Biochemist: The target is a bacterial CdiI immunity protein domain-containing protein, with this sequence: MPYYSEIHYWLSTYCNVGSSDQRAVETFVDCETRERVHSLRTQLYAVSQGKYDEEEFIRQLGRERKNRHGSFQAWAKIMLQWIAQYSRN

The starting minibinder is: SSNDSLEEKRAKARRVKIFVEDLLYSENENFSGAENAYRIVKRLLKKLGLYEKIKELEESYEDAEDSAEKQLEAALEAIEKIIEELEAA

In silico complex, binder last:
């Protein structure tokens, strides 16, 4: 079962401030290296393909995120769209 | 990214300032916000090559001891100094 260390890092560092996931992604891209952004993209892509533990993701990301987007797969897809939007290199 | 224009760097710094302000004025009394602000501002400083300001931020956090409010104020002061330097360039 993969442990998505970059998703966890993003959650613990950028998501604890009451800002939206979109705003947290924007700040992540603003502040982090290209290599770290690539690592987050790689992990989100795996989630978008269904490669994740549902119970673990409910614990880490919350049922509210799942409900908001319909699935963690859909959440990951929109996260990837936001990263592409905010990445210029 | 080292390829960012000066205007892009200014825009990033202003967005990060807003993010740190949201941490300071959040209703969330979880002090993880101060630690998150520290990490985020240090990463921005590293990304911008402002290594002397990293030392200043570290010293300000040490001086703030256990006070999350003073820590967040130090992070905000650091981002304001980043913006001042970028505007003076």
């Amino acid at each position: 079962m993969p442990y998505y260390s970059e998703i966890h890092y993003w959650l613990s560092t950028y998501c604890n401030v009451g800002s939206s996931d979109q705003r947290a992604v924007e700040t992540f891209v603003d502040c982090e290296t290209r290599e770290r952004v690539h690592s987050l993209r790689t992990q989100l892509y795996a989630v978008s393909q269904g490669k994740y533990d549902e119970e673990e993701f409910i614990r880490q990301l919350g049922r509210e995120r799942k409900n908001r987007h319909g699935s963690f797969q859909a959440w990951a897809k929109i996260m990837l769209q936001w990263i592409a939007q905010y990445s210029r290199n | 990214s080292s390829n960012d224009s000066l205007e892009e760097k200014r825009a990033k710094a202003r967005r990060v300032k807003i993010f740190v302000e949201d941490l300071l004025y959040s209703e969330n009394e979880n002090f993880s916000g101060a630690e998150n602000a520290y990490r985020i501002v240090k990463r921005l400083l590293k990304k911008l090559g402002l290594y002397e300001k990293i030392k200043e931020l570290e010293e300000s956090y040490e001086d703030a001891e256990d006070s999350a409010e003073k820590q967040l104020e130090a992070a905000l002061e650091a981002i304001e100094k980043i913006i001042e330097e970028l505007e003076a360039a």

All structures and binding effects discussed here are computed, not measured. What happens with the binder swaps Arg15Asn, Ile18Asp and Ile40Gln?

Structural biologist: Predicted affinity falls sharply, and no reliable bound pose emerges. Arg15 forms salt bridges with target Glu26 and Asp30 in the starting design, while Ile40 rests against target Thr13 and Tyr14. Losing both a charge and a hydrophobic contact probably hurts.

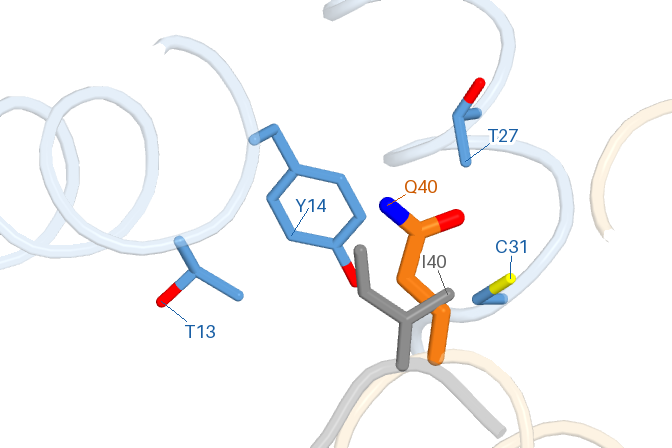
Ile40Gln overlaid on the earlier pose, with the old side chain gray, the new one orange, and target Thr13, Tyr14, Thr27 and Cys31 blue. The close-ups each come from a single predicted structure, whose polar contacts are dashed; a bond that most other predictions lack is treated as absent in the text.

Biochemist: What about Phe19His, Ser32Ile and Glu65Lys?

Structural biologist: The modelled interface deteriorates badly. Phe19, on the first helix, contacts target Tyr14 and Thr27; the smaller, more polar histidine keeps only Tyr14. Binder Asn36 also loses a hydrogen bond to target Thr13. The other swaps make little or no contact, so I suspect the histidine.

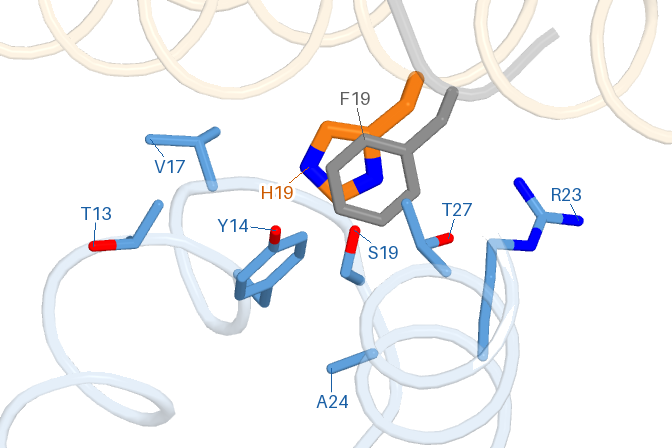
Phe19His among target residues including Tyr14 and Thr27.

Biochemist: How does the mutant with Ser26Tyr, Arg39Val and Arg43Asp fare?

Structural biologist: Predicted binding is greatly reduced, with no trustworthy pose. On the second helix, Arg39 hydrogen-bonds to target Thr13, and Arg43 pairs with target Glu32. Valine cannot make that hydrogen bond, and aspartate would probably repel the glutamate.

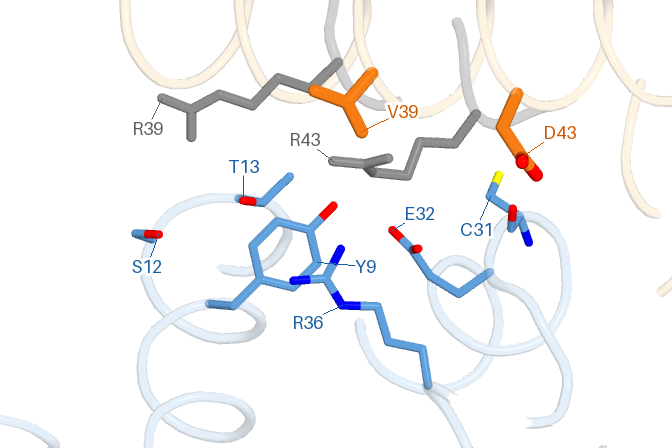
Arg43Asp and Arg39Val overlaid on the earlier pose, near target Thr13, Glu32 and Arg36.

Biochemist: And Arg15Tyr with Arg39Asn?

Structural biologist: Predicted affinity falls steeply, leaving the pose uncertain. Neutral tyrosine cannot replace Arg15's salt bridges to target Glu26 and Asp30, a plausible cause, though shortening the side chain beside target Thr13 may contribute.

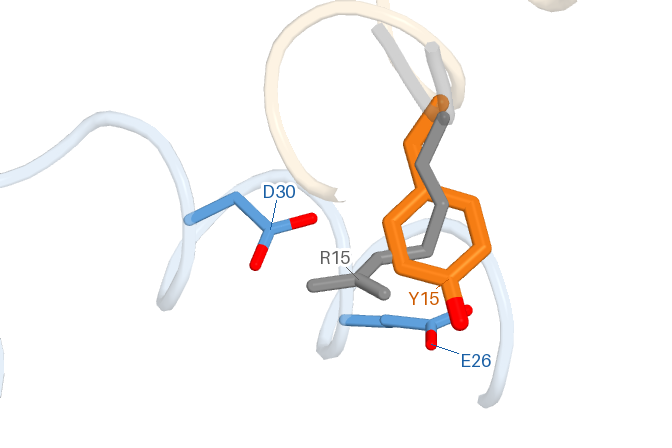
Arg15Tyr overlaid on the earlier pose, beside target Glu26 and Asp30.

Biochemist: What do Ile18Leu and Ser32Asp do?

Structural biologist: They reduce predicted binding. Leu18 sits more closely against target Arg23 than isoleucine does, and Asp32 grazes target Val17, while binder Arg39 loses its packing against target Thr13. With other contacts gained too, the cause is unclear.

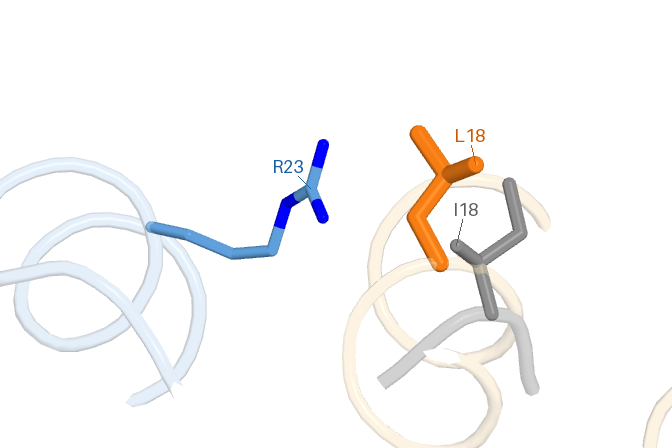
Ile18Leu beside target Arg23.

Biochemist: How about Ser1Gly, Asp22Glu and Lys47Leu?

Structural biologist: Predicted binding is essentially unchanged. Glu22 preserves the salt bridge to target Arg23, and Ser1 has little contact to lose. Leu47 gives up lysine's hydrogen bonds to the target backbone at Val29, Asp30 and Glu32 but lies against target Cys31 and Thr33, which may compensate.

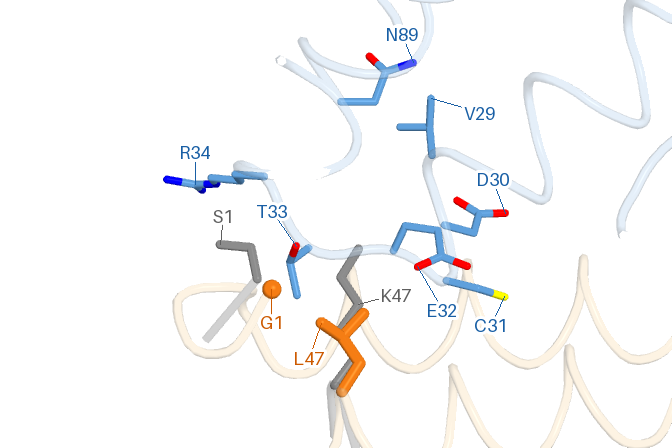
Lys47Leu and Ser1Gly, with target Val29 through Arg34 and Asn89.

Biochemist: What comes of Glu8Gln, Phe19Tyr and Ser26Met?

Structural biologist: A large fall in predicted affinity, without a dependable pose. Of the replaced residues, only Phe19 steadily contacts the target. Its site by target Tyr14 and Thr27 may not accommodate an added hydroxyl, though that swap is not isolated.

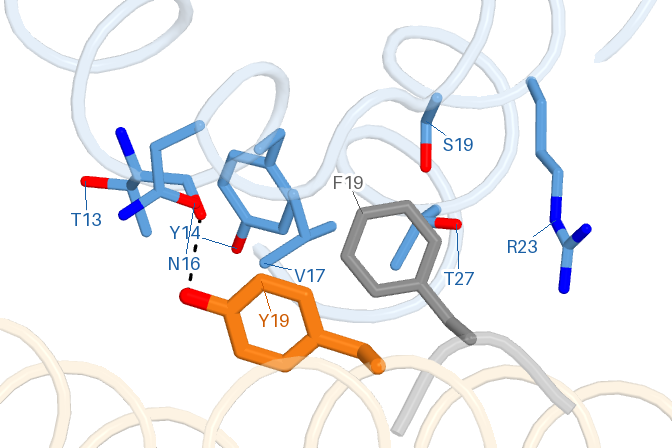
Phe19Tyr with target residues including Tyr14, Val17 and Thr27.

Biochemist: And Asp4Phe, Ile18Phe and Ser32Asp?

Structural biologist: Predicted affinity holds about level. Phe18 only brushes target Arg23, as isoleucine does, and the other two positions make no lasting contact, so the new rings appear to bury little against the target. The starting design remains the current lead.

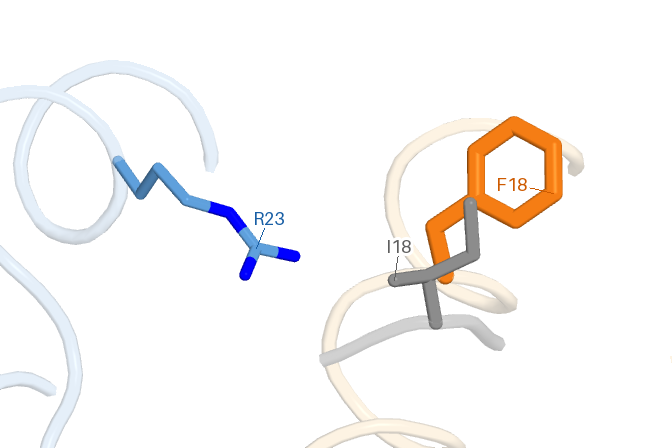
Ile18Phe beside target Arg23.

Biochemist: What about Ser26Gln, Ile40Leu and Arg43Lys?

Structural biologist: The modelled interface deteriorates severely, and the binder cannot be placed reliably. Leucine keeps the hydrophobicity and lysine the charge, so shape may matter: isoleucine's branching against target Thr13 and Tyr14, or arginine's reach toward target Glu32.

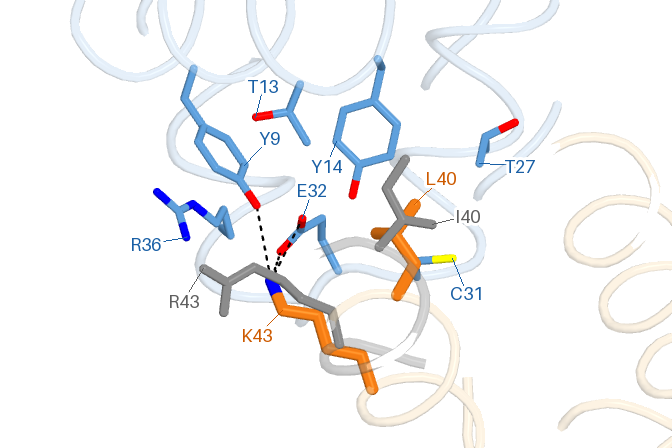
Arg43Lys and Ile40Leu overlaid on the earlier pose, near target Thr13, Tyr14, Cys31 and Glu32.

Biochemist: How do Leu23Ile, Asn36Ser and Ser60Ala fare?

Structural biologist: Predicted affinity rises, making this mutant the current lead. Ile23 meets target Val17, where leucine has no steady contact. Ser36 retains asparagine's hydrogen bonds to the target backbone at Ser12 and Thr13, and Ala60 is off the interface. The added hydrophobic contact is a plausible contributor.

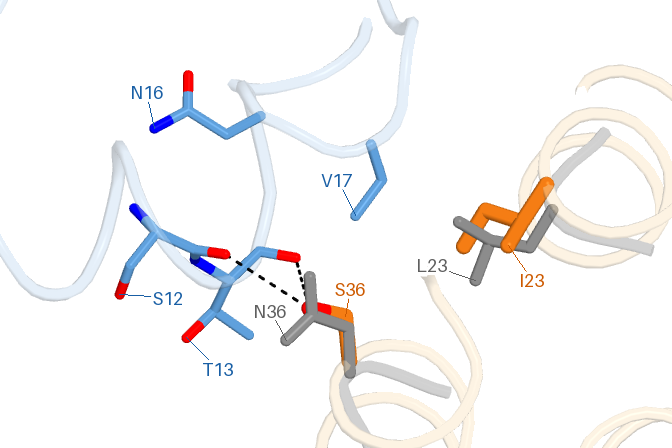
Asn36Ser and Leu23Ile with target Ser12, Thr13, Asn16 and Val17.

Biochemist: On that background, what do Lys12His, Ile40Met and Leu44Gln do?

Structural biologist: Predicted binding is much reduced, and no convincing pose remains. In the current lead, Lys12 lies against target Asp30, Ile40 against target Thr13 and Tyr14, and Leu44 near target Cys31. Lost positive charge, altered shape or added polarity could each be responsible.

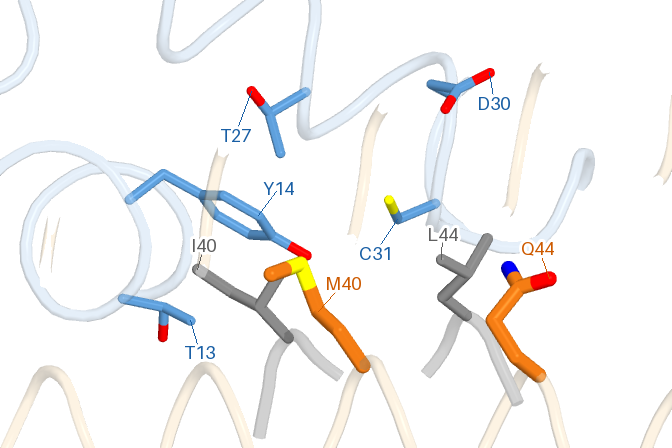
Ile40Met and Leu44Gln overlaid on the earlier pose, near target Thr13, Tyr14, Asp30 and Cys31.

Biochemist: And Glu8Asp, Phe19Arg and Ser26Arg?

Structural biologist: The modelled interface deteriorates. The current lead's Phe19 nestles among target Tyr14, Val17, Ser19, Arg23 and Thr27, whereas arginine only skims that site, suggesting a flexible charge substitutes poorly for the ring. The binder also loses Asp22's salt bridge and Ser36's hydrogen bonds.

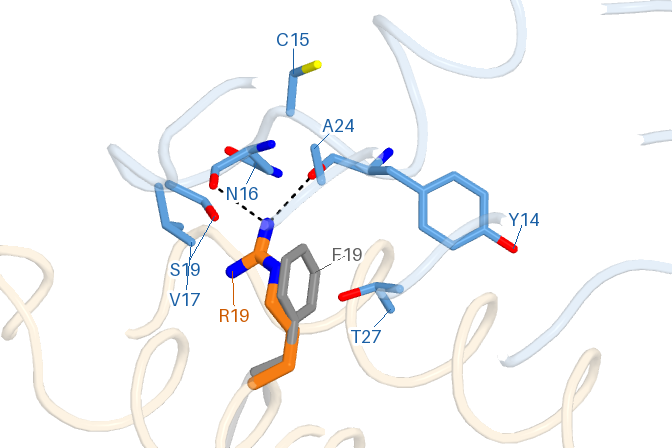
Phe19Arg with target residues including Tyr14, Val17, Ser19 and Thr27.

Biochemist: What happens with Arg15Ala, Val16Tyr and Asp22Asn?

Structural biologist: Predicted affinity falls a long way, with the pose unresolved. Two swaps remove the charges that pair with target Glu26, Asp30 and Arg23. Tyrosine may also be too bulky where Val16 meets target Cys31.

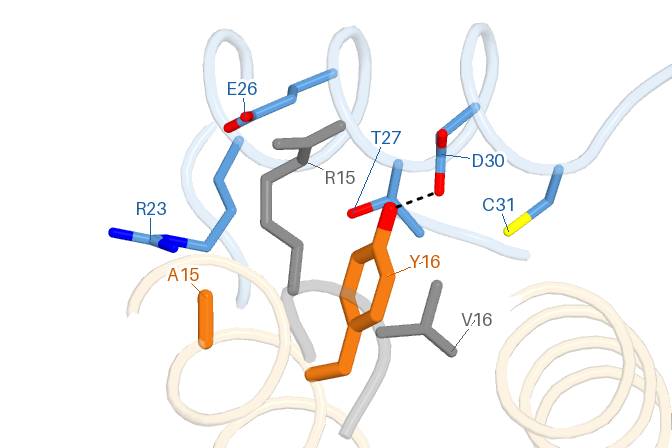
Val16Tyr and Arg15Ala overlaid on the earlier pose, near target Glu26, Asp30 and Cys31.

Biochemist: How about Phe31Glu, Gly33Phe and Ile82Ala?

Structural biologist: The modelled interface improves, and this becomes the current lead. Gly33 scarcely reaches target Val17, but phenylalanine presses against it, although binder Phe19 loses contact with target Tyr14. Neither Glu31 nor Ala82 steadily touches the target, so covering that valine is the likeliest explanation.

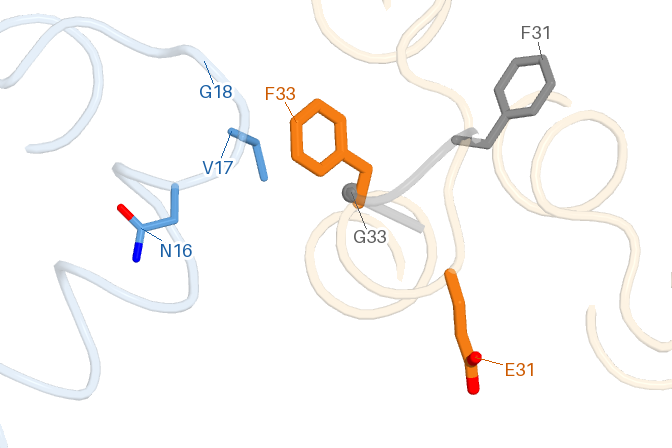
Gly33Phe and Phe31Glu with target Asn16, Val17 and Gly18.

Biochemist: What do Asp22Pro, Ile40Val and Lys47Gln do?

Structural biologist: Predicted binding is reduced. Pro22 loses the salt bridge to target Arg23 and may strain its helix. Val40 keeps target Tyr14 but loses Thr13, and Gln47 hydrogen-bonds to the target backbone only at Glu32. Any of these losses could matter.

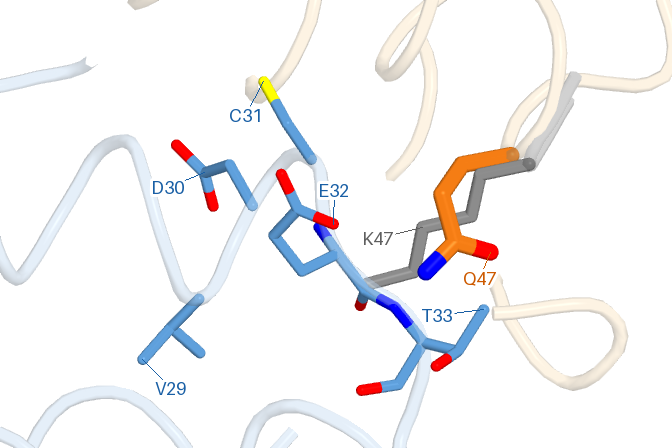
Lys47Gln beside target Val29 through Thr33.

Biochemist: And Glu8Gln with Arg39Ile?

Structural biologist: Predicted binding is improved, and both swaps are kept. Ile39 retains arginine's contact with target Thr13 and adds target Tyr9, whose ring plausibly suits a hydrophobic neighbour. Gln8 trades a salt bridge with target Arg88 for contact with target Asn89, so either swap may help.

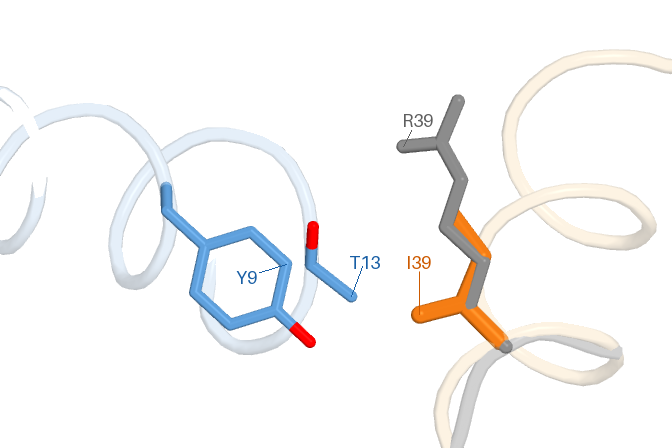
Arg39Ile with target Tyr9 and Thr13.

Biochemist: Which design is best overall?

Structural biologist: That mutant, whose predicted binding is greatly improved over the start. It carries Glu8Gln, Leu23Ile, Phe31Glu, Gly33Phe, Asn36Ser, Arg39Ile, Ser60Ala and Ile82Ala, giving: SSNDSLEQKRAKARRVKIFVEDILYSENENESFAESAYIIVKRLLKKLGLYEKIKELEEAYEDAEDSAEKQLEAALEAIEKAIEELEAA

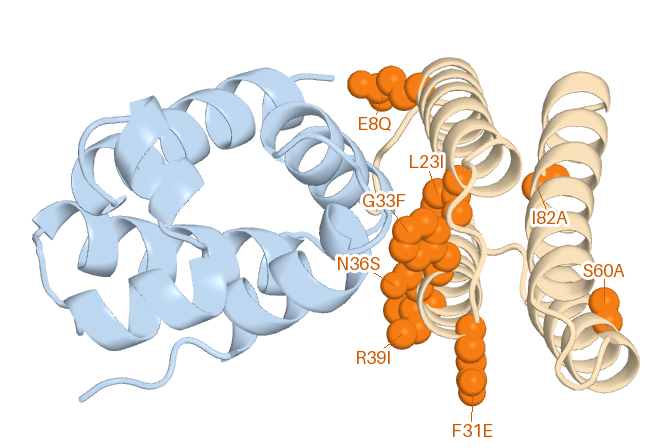
The final complex, with the target pale blue, the binder pale orange, and side chains that differ from the start as orange spheres.

Biochemist: What does this target want from a binder?

Structural biologist: The predictions favor a hydrophobic centre across two helices: Phe19 by target Thr27, Ile23 and Phe33 on target Val17, and Ile39 and Ile40 over target Tyr9, Thr13 and Tyr14. Around it they favor complementary charges: Arg15 for target Glu26 and Asp30, an acid at 22 for target Arg23, and Arg43 for target Glu32. Ser36 and Lys47 hydrogen-bond to the target backbone, though leucine at 47 appears tolerated.

Because the swaps come in groups, individual effects are inferred. Still, the predictions argue against removing those salt bridges, putting polar side chains at 19, or replacing Ile40 or Arg43, even with close relatives.